The target is a thioredoxin domain-containing protein from Cyanobacteriota.

Target sequence: MDSPLIGQYAPDFELPGADGAIHHLARYLEQHRAIVVVFICNHCPYVKLYLDRLKQLQTELQSQGVAVIGINPNDEKQFPEDSYENMLTFAAEHQLNFLYLRDMNQDVAQSFKAEKTPHAFLLNREGIVQYAGAIDDNEDSTAVKVPYLKNAIAALLNQAAIAPVSTAPVGCSIKWRN

Starting minibinder sequence: QEHEDDDELLEMMFRQMIEIRLRILELQRRGGGSGADEEEIRQLQQQLQAYEEFLIEQFRQRHRRRQRRRRRRRRRQ

Predicted starting complex, target first:
């Protein structure tokens, strides 16, 4: 695997969200101190174990100028549960408090070199990737010892060094088109 | 900038896709045993596929434009 995008500008994107609108990364970068881009899907057991943690993260970080943006890249022909229509149902059913965008043709996931759901990328306000990898070190929320993403966000906001800058994502493989 | 005006069209097309899918589900819930229902489902499925193919290509073209802009900015530095 090539090195992650650490230190490089994140790929830009314009994607339809579960709220019916097209969302532009550039606009969110203008309005926030940092952006968390996380690749997720509707059917992955790992994603379901992390949904409450992602929602809590958004709740805790909203007042600090950090936004979470979820992106579903999965092939809906292979997994119909990941269709745009089913993302709307999923967002309502789970009461998501963060943006949930559809990457229908997988160009954004390919550009980010995403591998798994969940797979998180932390962007500073210039859109430069500061952390990439797992949300934390354990799918069981009661057994987490190192909250990788939360630590990276705190370091970024306090202008401290981020360590580690990269971890291996743990989750379901992204379901690529032919 | 002028390409951003397409957002409203694409948003409308996503709403239409949702309406088409909901109609298909309604017809399937009624048992789908009538010939008229089965024909309407087929027509709606074809329409849904056409919307999907169009939207995929539109977002692919937007992505290509964004990538070209990024390459030009990097070269100017």
């Amino acid at each position: 695997m090539d090195s992650p995008l650490i230190g490089q500008y994140a790929p830009d994107f314009e994607l339809p969200g579960a709220d019916g609108a097209i969302h532009h990364l550039a606009r969110y970068l203008e309005q926030h101190r940092a952006i968390v881009v996380v690749f997720i899907c509707n059917h992955c057991p790992y994603v379901k174990l992390y949904l409450d943690r992602l929602k809590q993260l958004q709740t805790e970080l909203q007042s600090q100028g950090v936004a979470v943006i979820g992106i579903n890249p999965n092939d809906e022909k292979q997994f119909p549960e990941d269709s745009y229509e089913n993302m709307l149902t999923f967002a309502a059913e789970h009461q998501l408090n963060f943006l949930y965008l559809r990457d229908m043709n997988q160009d954004v996931a390919q550009s980010f070199k995403a591998e798994k759901t969940p797979h998180a990328f932390l962007l500073n306000r210039e859109g430069i990737v500061q952390y990439a990898g797992a949300i934390d070190d354990n799918e069981d929320s009661t057994a987490v010892k190192v909250p990788y993403l939360k630590n990276a966000i705190a370091a970024l906001l306090n202008q401290a060094a981020i360590a580690p800058v990269s971890t291996a994502p743990v989750g379901c493989s992204i379901k690529w088109r032919n | 900038q002028e390409h951003e005006d397409d957002d409203e069209l694409l948003e409308m097309m996503f709403r239409q896709m949702i309406e088409i899918r909901l109609r298909i589900l309604e017809l399937q819930r009624r048992g789908g045993g009538s010939g008229a229902d089965e024909e309407e489902i087929r027509q709606l499925q074809q329409q849904l596929q056409a919307y999907e193919e169009f939207l995929i290509e539109q977002f692919r073209q937007r992505h290509r434009r964004r990538q070209r802009r990024r390459r030009r900015r990097r070269r100017r530095q």

All structures and binding effects described here were computed, and none were measured.

Round 1 combined the binder mutations Leu10Phe, Leu55Phe, Arg66Lys and Arg70Ala. Their predicted effect on binding, judged against the starting design, was a reduction. Leu10 had grazed the target's Ile22, and Leu55 had rested on its Met104. Arg66 and Arg70 had hydrogen-bonded to the target backbone at Asp12 and Tyr9, respectively. The variant could not be placed reliably, leaving the cause unresolved, and the starting design was kept.

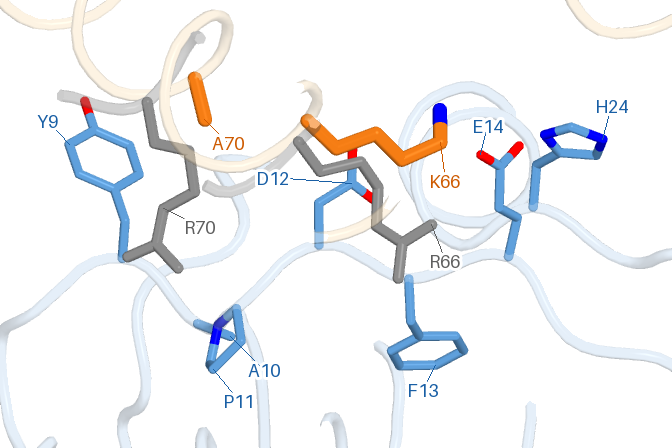
Arg66Lys and Arg70Ala near target residues Tyr9 to Glu14, with old side chains in gray, new ones in orange and target residues in blue. Here and below, any dashes link polar atoms that lie close in one sampled model; the discussion ignores those that don't recur across predictions.

In round 2, the binder bearing Arg66Asn was predicted to engage the target more tightly than the starting design. Arginine had lain across the target's Asp12, Phe13 and Glu14, whereas asparagine touched only Asp12. However, the binder's Arg70 gained packing against target Tyr9 and Pro11, and its Arg74 against Tyr9. The shorter side chain may have let this end of the second helix settle closer. Asn66 was carried forward.

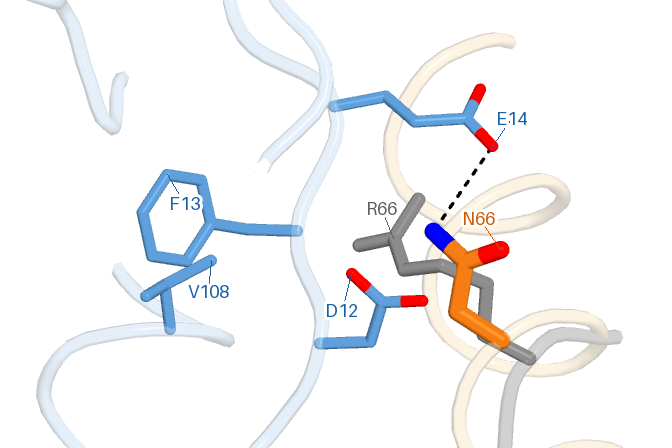
Arg66Asn beside the target's Asp12, Phe13 and Glu14.

With Asp7Thr in place in round 3, predicted binding fell below that of the best design so far. Threonine still packed on the target's Ile22 and removed a negative charge near its Glu14, but it lost aspartate's hydrogen bond to target His24. That bond probably mattered in this pose, although contacts also changed elsewhere. Asp7 stayed.

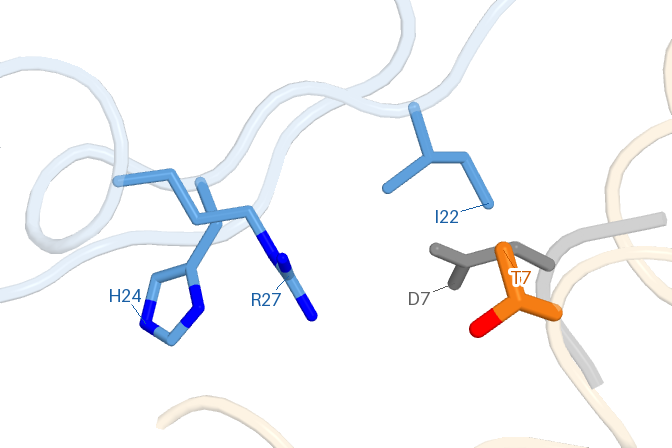
Asp7Thr with the target's Ile22, His24 and Arg27.

For round 4, which joined Glu11Gln, Phe14Met, Ile18Val and Arg62Leu, the prediction was a large loss of affinity. Glu11 had hydrogen-bonded to the backbone of target Ile22, Phe14 and Ile18 had both packed on target Tyr84, and Arg62 had formed a salt bridge with target Glu14. An aromatic ring and an ion pair thus disappeared together, but no dependable pose emerged to show which change mattered. None was kept.

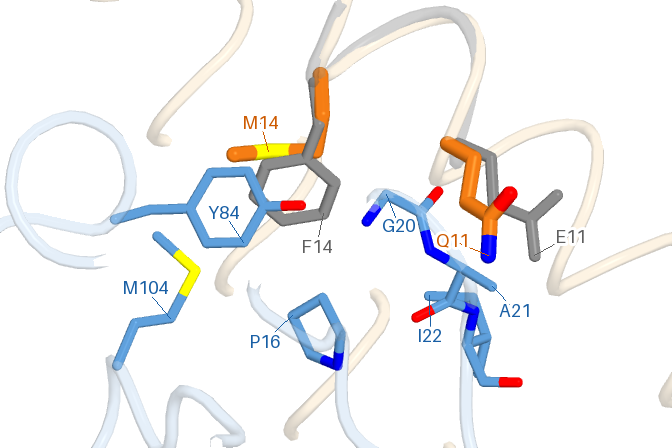
Phe14Met and Glu11Gln laid onto the earlier pose, near the target's Pro16, Ile22 and Tyr84.

In round 5, Leu48Arg appeared favorable to predicted binding when placed in the best design so far. Leucine had made no lasting contact with the target, while arginine formed salt bridges with its Glu76 and Glu85. A long, positively charged side chain seemed well suited to reaching this acidic pair. Arg48 joined Asn66 in the design.

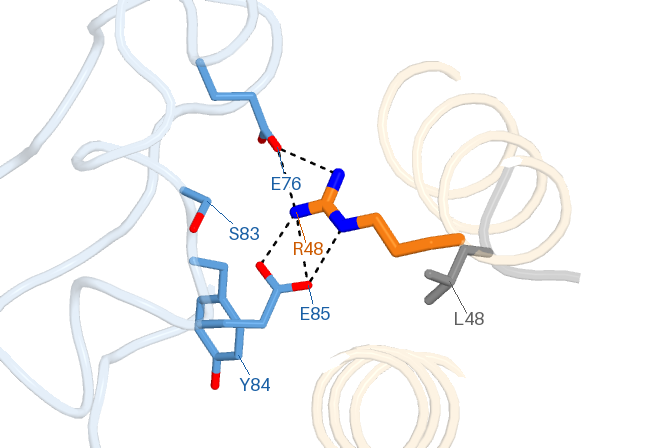
Leu48Arg with the target's Glu76 and Glu85.

After His63Phe in round 6, computed binding was about on par with that of the best design so far. Both rings packed on the target's Asp107 and Val108, but phenylalanine replaced histidine's hydrogen bond to target Ser111 with simple packing. The added nonpolar contact may have offset the lost bond. The mutation was not adopted.

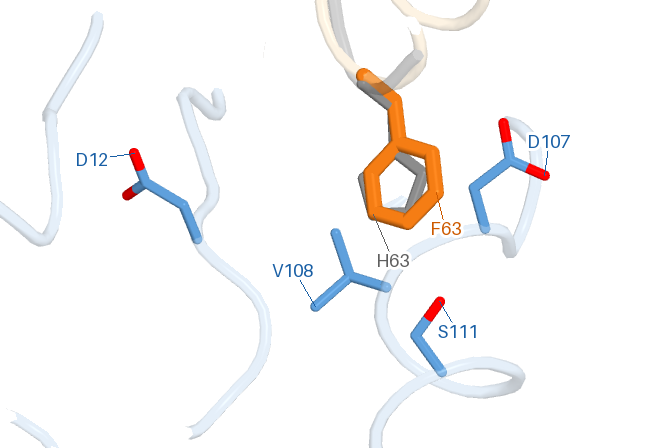
His63Phe beside the target's Asp107, Val108 and Ser111.

The predicted effect of Gln1Pro in round 7 was essentially neutral. Neither residue, at the binder's amino terminus, held a steady contact with the target, so there was probably little to gain or lose. Gln1 remained.

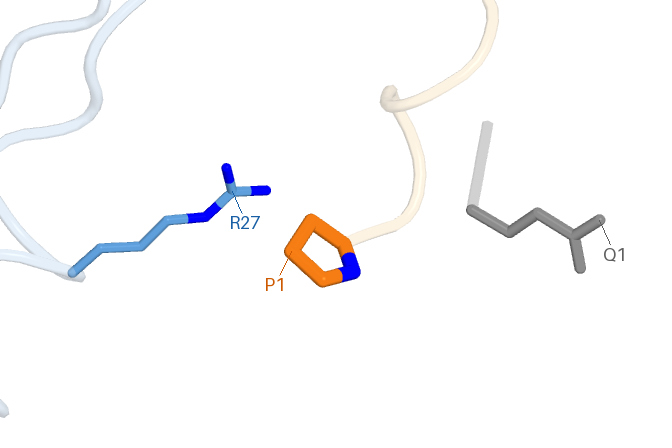
Gln1Pro and the target's Arg27, with the old binder laid onto the new pose.

In round 8, the binder bearing Glu2Ser was expected to engage the target about as tightly as the best design so far. This position, at the start of the first helix, lay outside the interface with either side chain. Glu2 was retained.

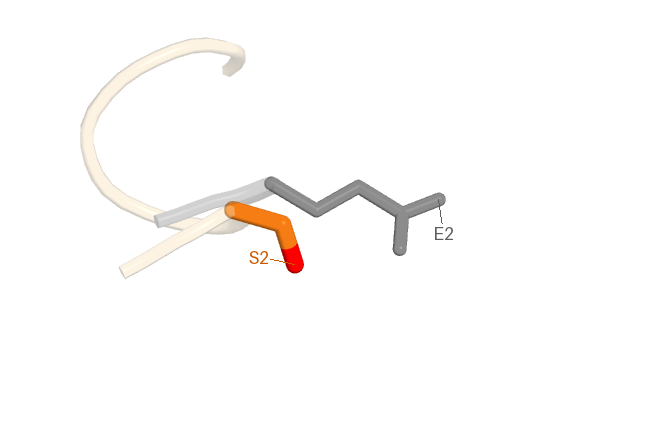
Glu2Ser, with no target residue close enough to be drawn.

With Glu11Lys, Ile56Val, Phe59Tyr and Arg74Gln in place in round 9, predicted binding fell sharply. Lys11 reversed a charge and lost both packing on target Ala21 and the hydrogen bond to the Ile22 backbone. Tyr59 touched the target's Leu15 but left its Ile22, while Val56 and Gln74 preserved their predecessors' contacts. The binder's Asp7 also lost its bond to target His24. A weakened hold around Ile22 was a plausible cause, though no mutation could be singled out. All were discarded.

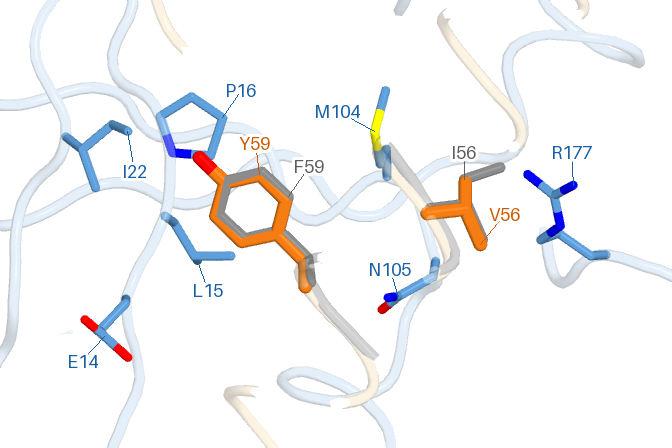
Phe59Tyr and Ile56Val near the target's Pro16, Ile22, Met104 and Asn105.

For Phe59Thr, in round 10, the predicted outcome was a large loss of affinity. Phenylalanine had packed on the target's Glu14, Pro16 and Ile22. Threonine gave up all of this for a hydrogen bond to target Asn105, and the binder's Glu52 lost contact with target Met104. A small polar side chain apparently could not replace a ring on this largely nonpolar surface. Phe59 stayed.

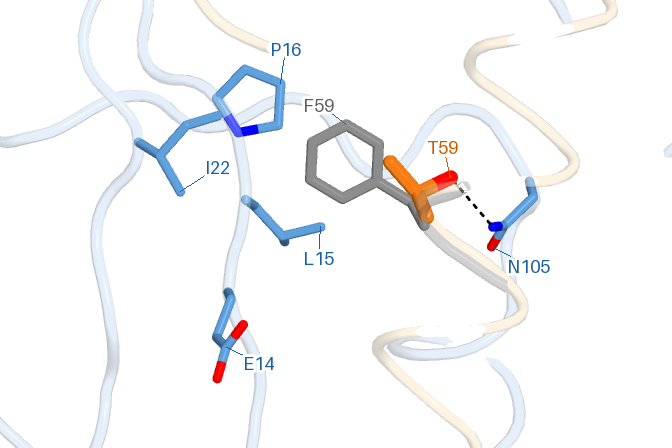
Phe59Thr with the target's Glu14, Pro16, Ile22 and Asn105.

In round 11, His3Arg seemed inconsequential for predicted binding. Histidine had only brushed the target's Glu14, and arginine formed a salt bridge with it. The new pair may have added little because the binder's Arg62 already partnered that glutamate. His3 was kept.

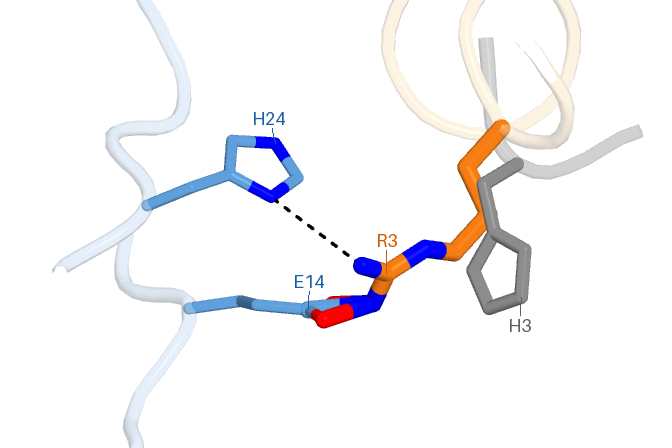
His3Arg near the target's Glu14 and His24.

After Asp7Thr, Phe59Trp, Gln67Leu and Arg70Gln in round 12, modelled binding was far worse than that of the best design so far. Thr7 again lacked the bond to target His24, and Trp59 covered target Pro16 and Ile22 but lost Glu14. Leu67 packed on target Pro11, while Gln70 traded packing on target Tyr9 for hydrogen bonds to the backbone of Ala10 and Asp12. Since Asp7Thr had been unfavorable alone, the loss could not simply be assigned to the larger ring. The set was dropped.

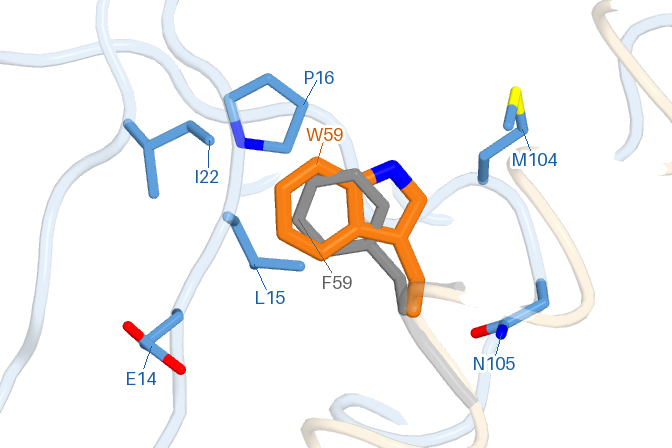
Phe59Trp beside the target's Glu14, Pro16 and Ile22.

The predicted effect of Glu11Gln alone, in round 13, was a reduction in binding. Glutamine removed the negative charge but kept the packing on target Ala21 and Ile22 and the hydrogen bond to the Ile22 backbone. These contacts did not explain the loss. Glu11 remained.

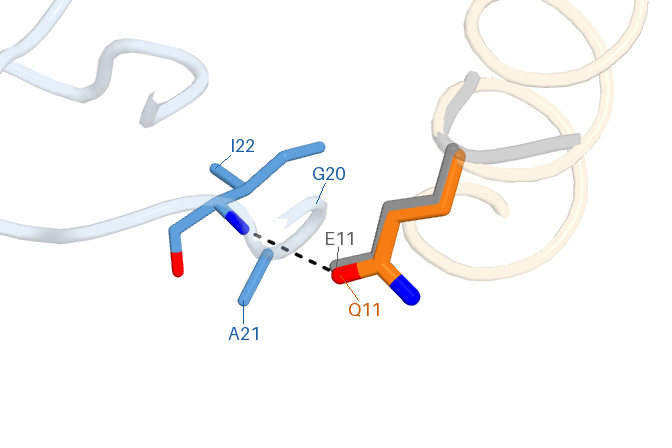
Glu11Gln with the target's Gly20, Ala21 and Ile22.

In round 14, the binder bearing Glu11Gln, Ile18Lys, Arg62Gln and Arg69Leu was predicted to engage the target far less tightly than the best design so far. It adopted a different pose, in which Gln11, Gln62 and Leu69 had no steady target contacts. Isoleucine at position 18 had packed on target Tyr84 and Leu88, whereas lysine paired with target Glu139. Charging a nonpolar contact while removing Arg62's salt bridge to target Glu14 may have undermined the original arrangement. None was retained.

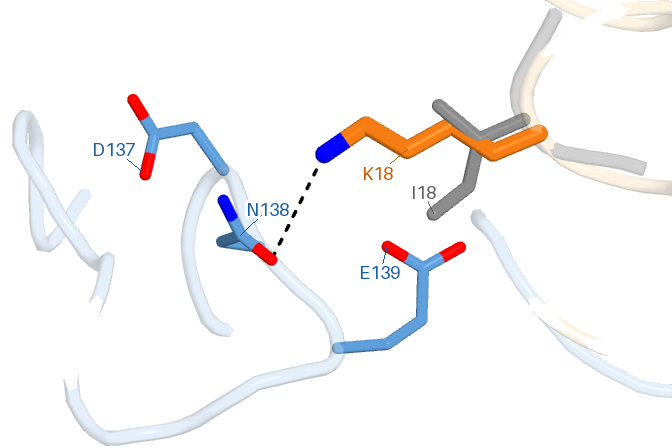
Ile18Lys near the target's Asp137, Asn138 and Glu139, with the old binder laid onto the new pose.

With Ile18Val, Arg21Ala, Ile56Ser and His63Phe in place in round 15, predicted binding rose. The pose shifted. Val18 kept target Tyr84 but lost Leu88, and Ala21 added Tyr84 to its contact with target Glu85. Ser56 gave up packing on target Met104 and Asn105 but preserved the backbone hydrogen bond to Asn105, while Phe63 reached target Pro11. The binder's Phe14 gained target Gly20, Ala21 and Ile22, although its Asp7 left Ile22 and His24.

The smaller side chains may have allowed the helices to reseat. His63Phe had been neutral alone, so the gain presumably required at least one of the other mutations. All four were carried forward.

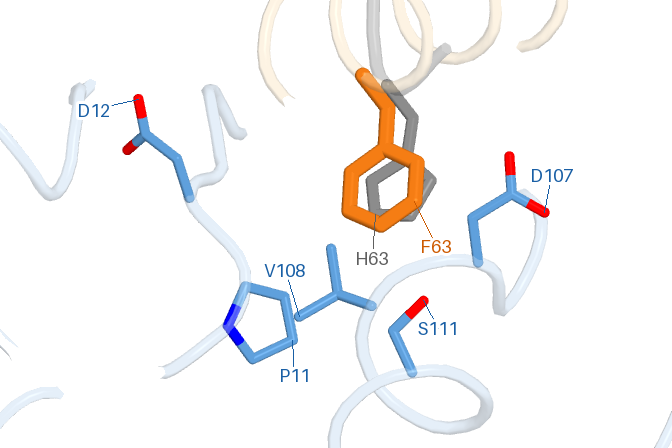
His63Phe with the target's Pro11, Asp107, Val108 and Ser111.

For round 16, which combined Phe14Asn, Val18Glu, Arg48Phe and Arg60Phe, the prediction was a large loss of affinity. Polar side chains replaced the nonpolar pair on target Tyr84. Phenylalanine, being uncharged, could reproduce neither Arg48's salt bridges to target Glu76 and Glu85 nor Arg60's to target Asp107. Any of these changes might have contributed, and the variant had no reliable pose. It was set aside.

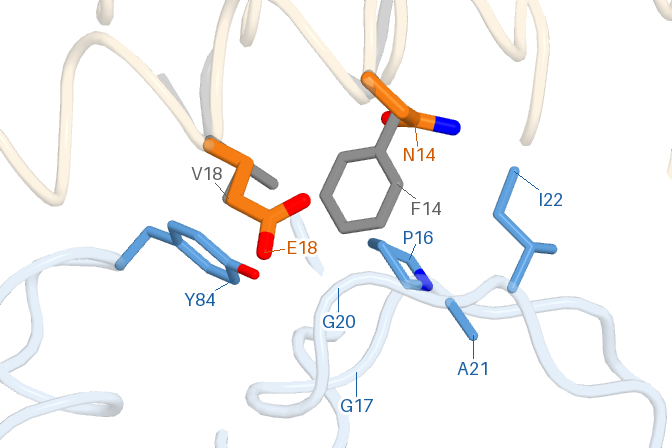
Phe14Asn and Val18Glu laid onto the earlier pose, near the target's Pro16, Ile22 and Tyr84.

The best design overall came from round 15 and carried Ile18Val, Arg21Ala, Leu48Arg, Ile56Ser, His63Phe and Arg66Asn. It was predicted to bind far better than the starting design, with a confidently modelled interface.

Final sequence: QEHEDDDELLEMMFRQMVEIALRILELQRRGGGSGADEEEIRQLQQQRQAYEEFLSEQFRQRFRRNQRRRRRRRRRQ

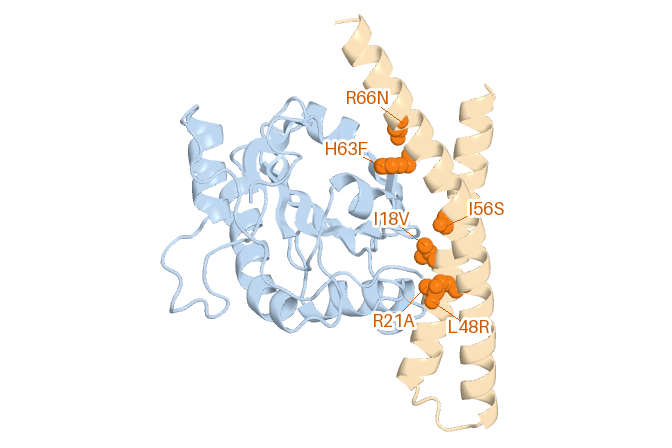
The final complex, with the target in pale blue, the binder in pale orange and side chains that differ from the start as orange spheres.

The predictions favored a nonpolar center, with the binder's Phe14 and Phe59 covering the target's Pro16 and Ile22, its Met17, Val18 and Ala21 against target Tyr84, and its Leu55 on target Met104. Around this center, they favored arginines facing acidic target residues: Arg48 at Glu76 and Glu85, Arg60 at Asp107, and Arg62 at Glu14. Of these arginines, only Arg48 was tested alone. Asparagine was preferred to arginine at binder position 66, smaller residues at 18, 21 and 56 were favored as a group alongside Phe63, and the first three positions appeared tolerant.

The predictions argued against threonine at binder position 59 and, at least before the pose shifted, against Asp7Thr and Glu11Gln. With less certainty, because the mutations came in groups, they also discouraged tyrosine or tryptophan at 59, polar or charged residues at 14 and 18, and removal of the arginines that paired with the target's acidic side chains.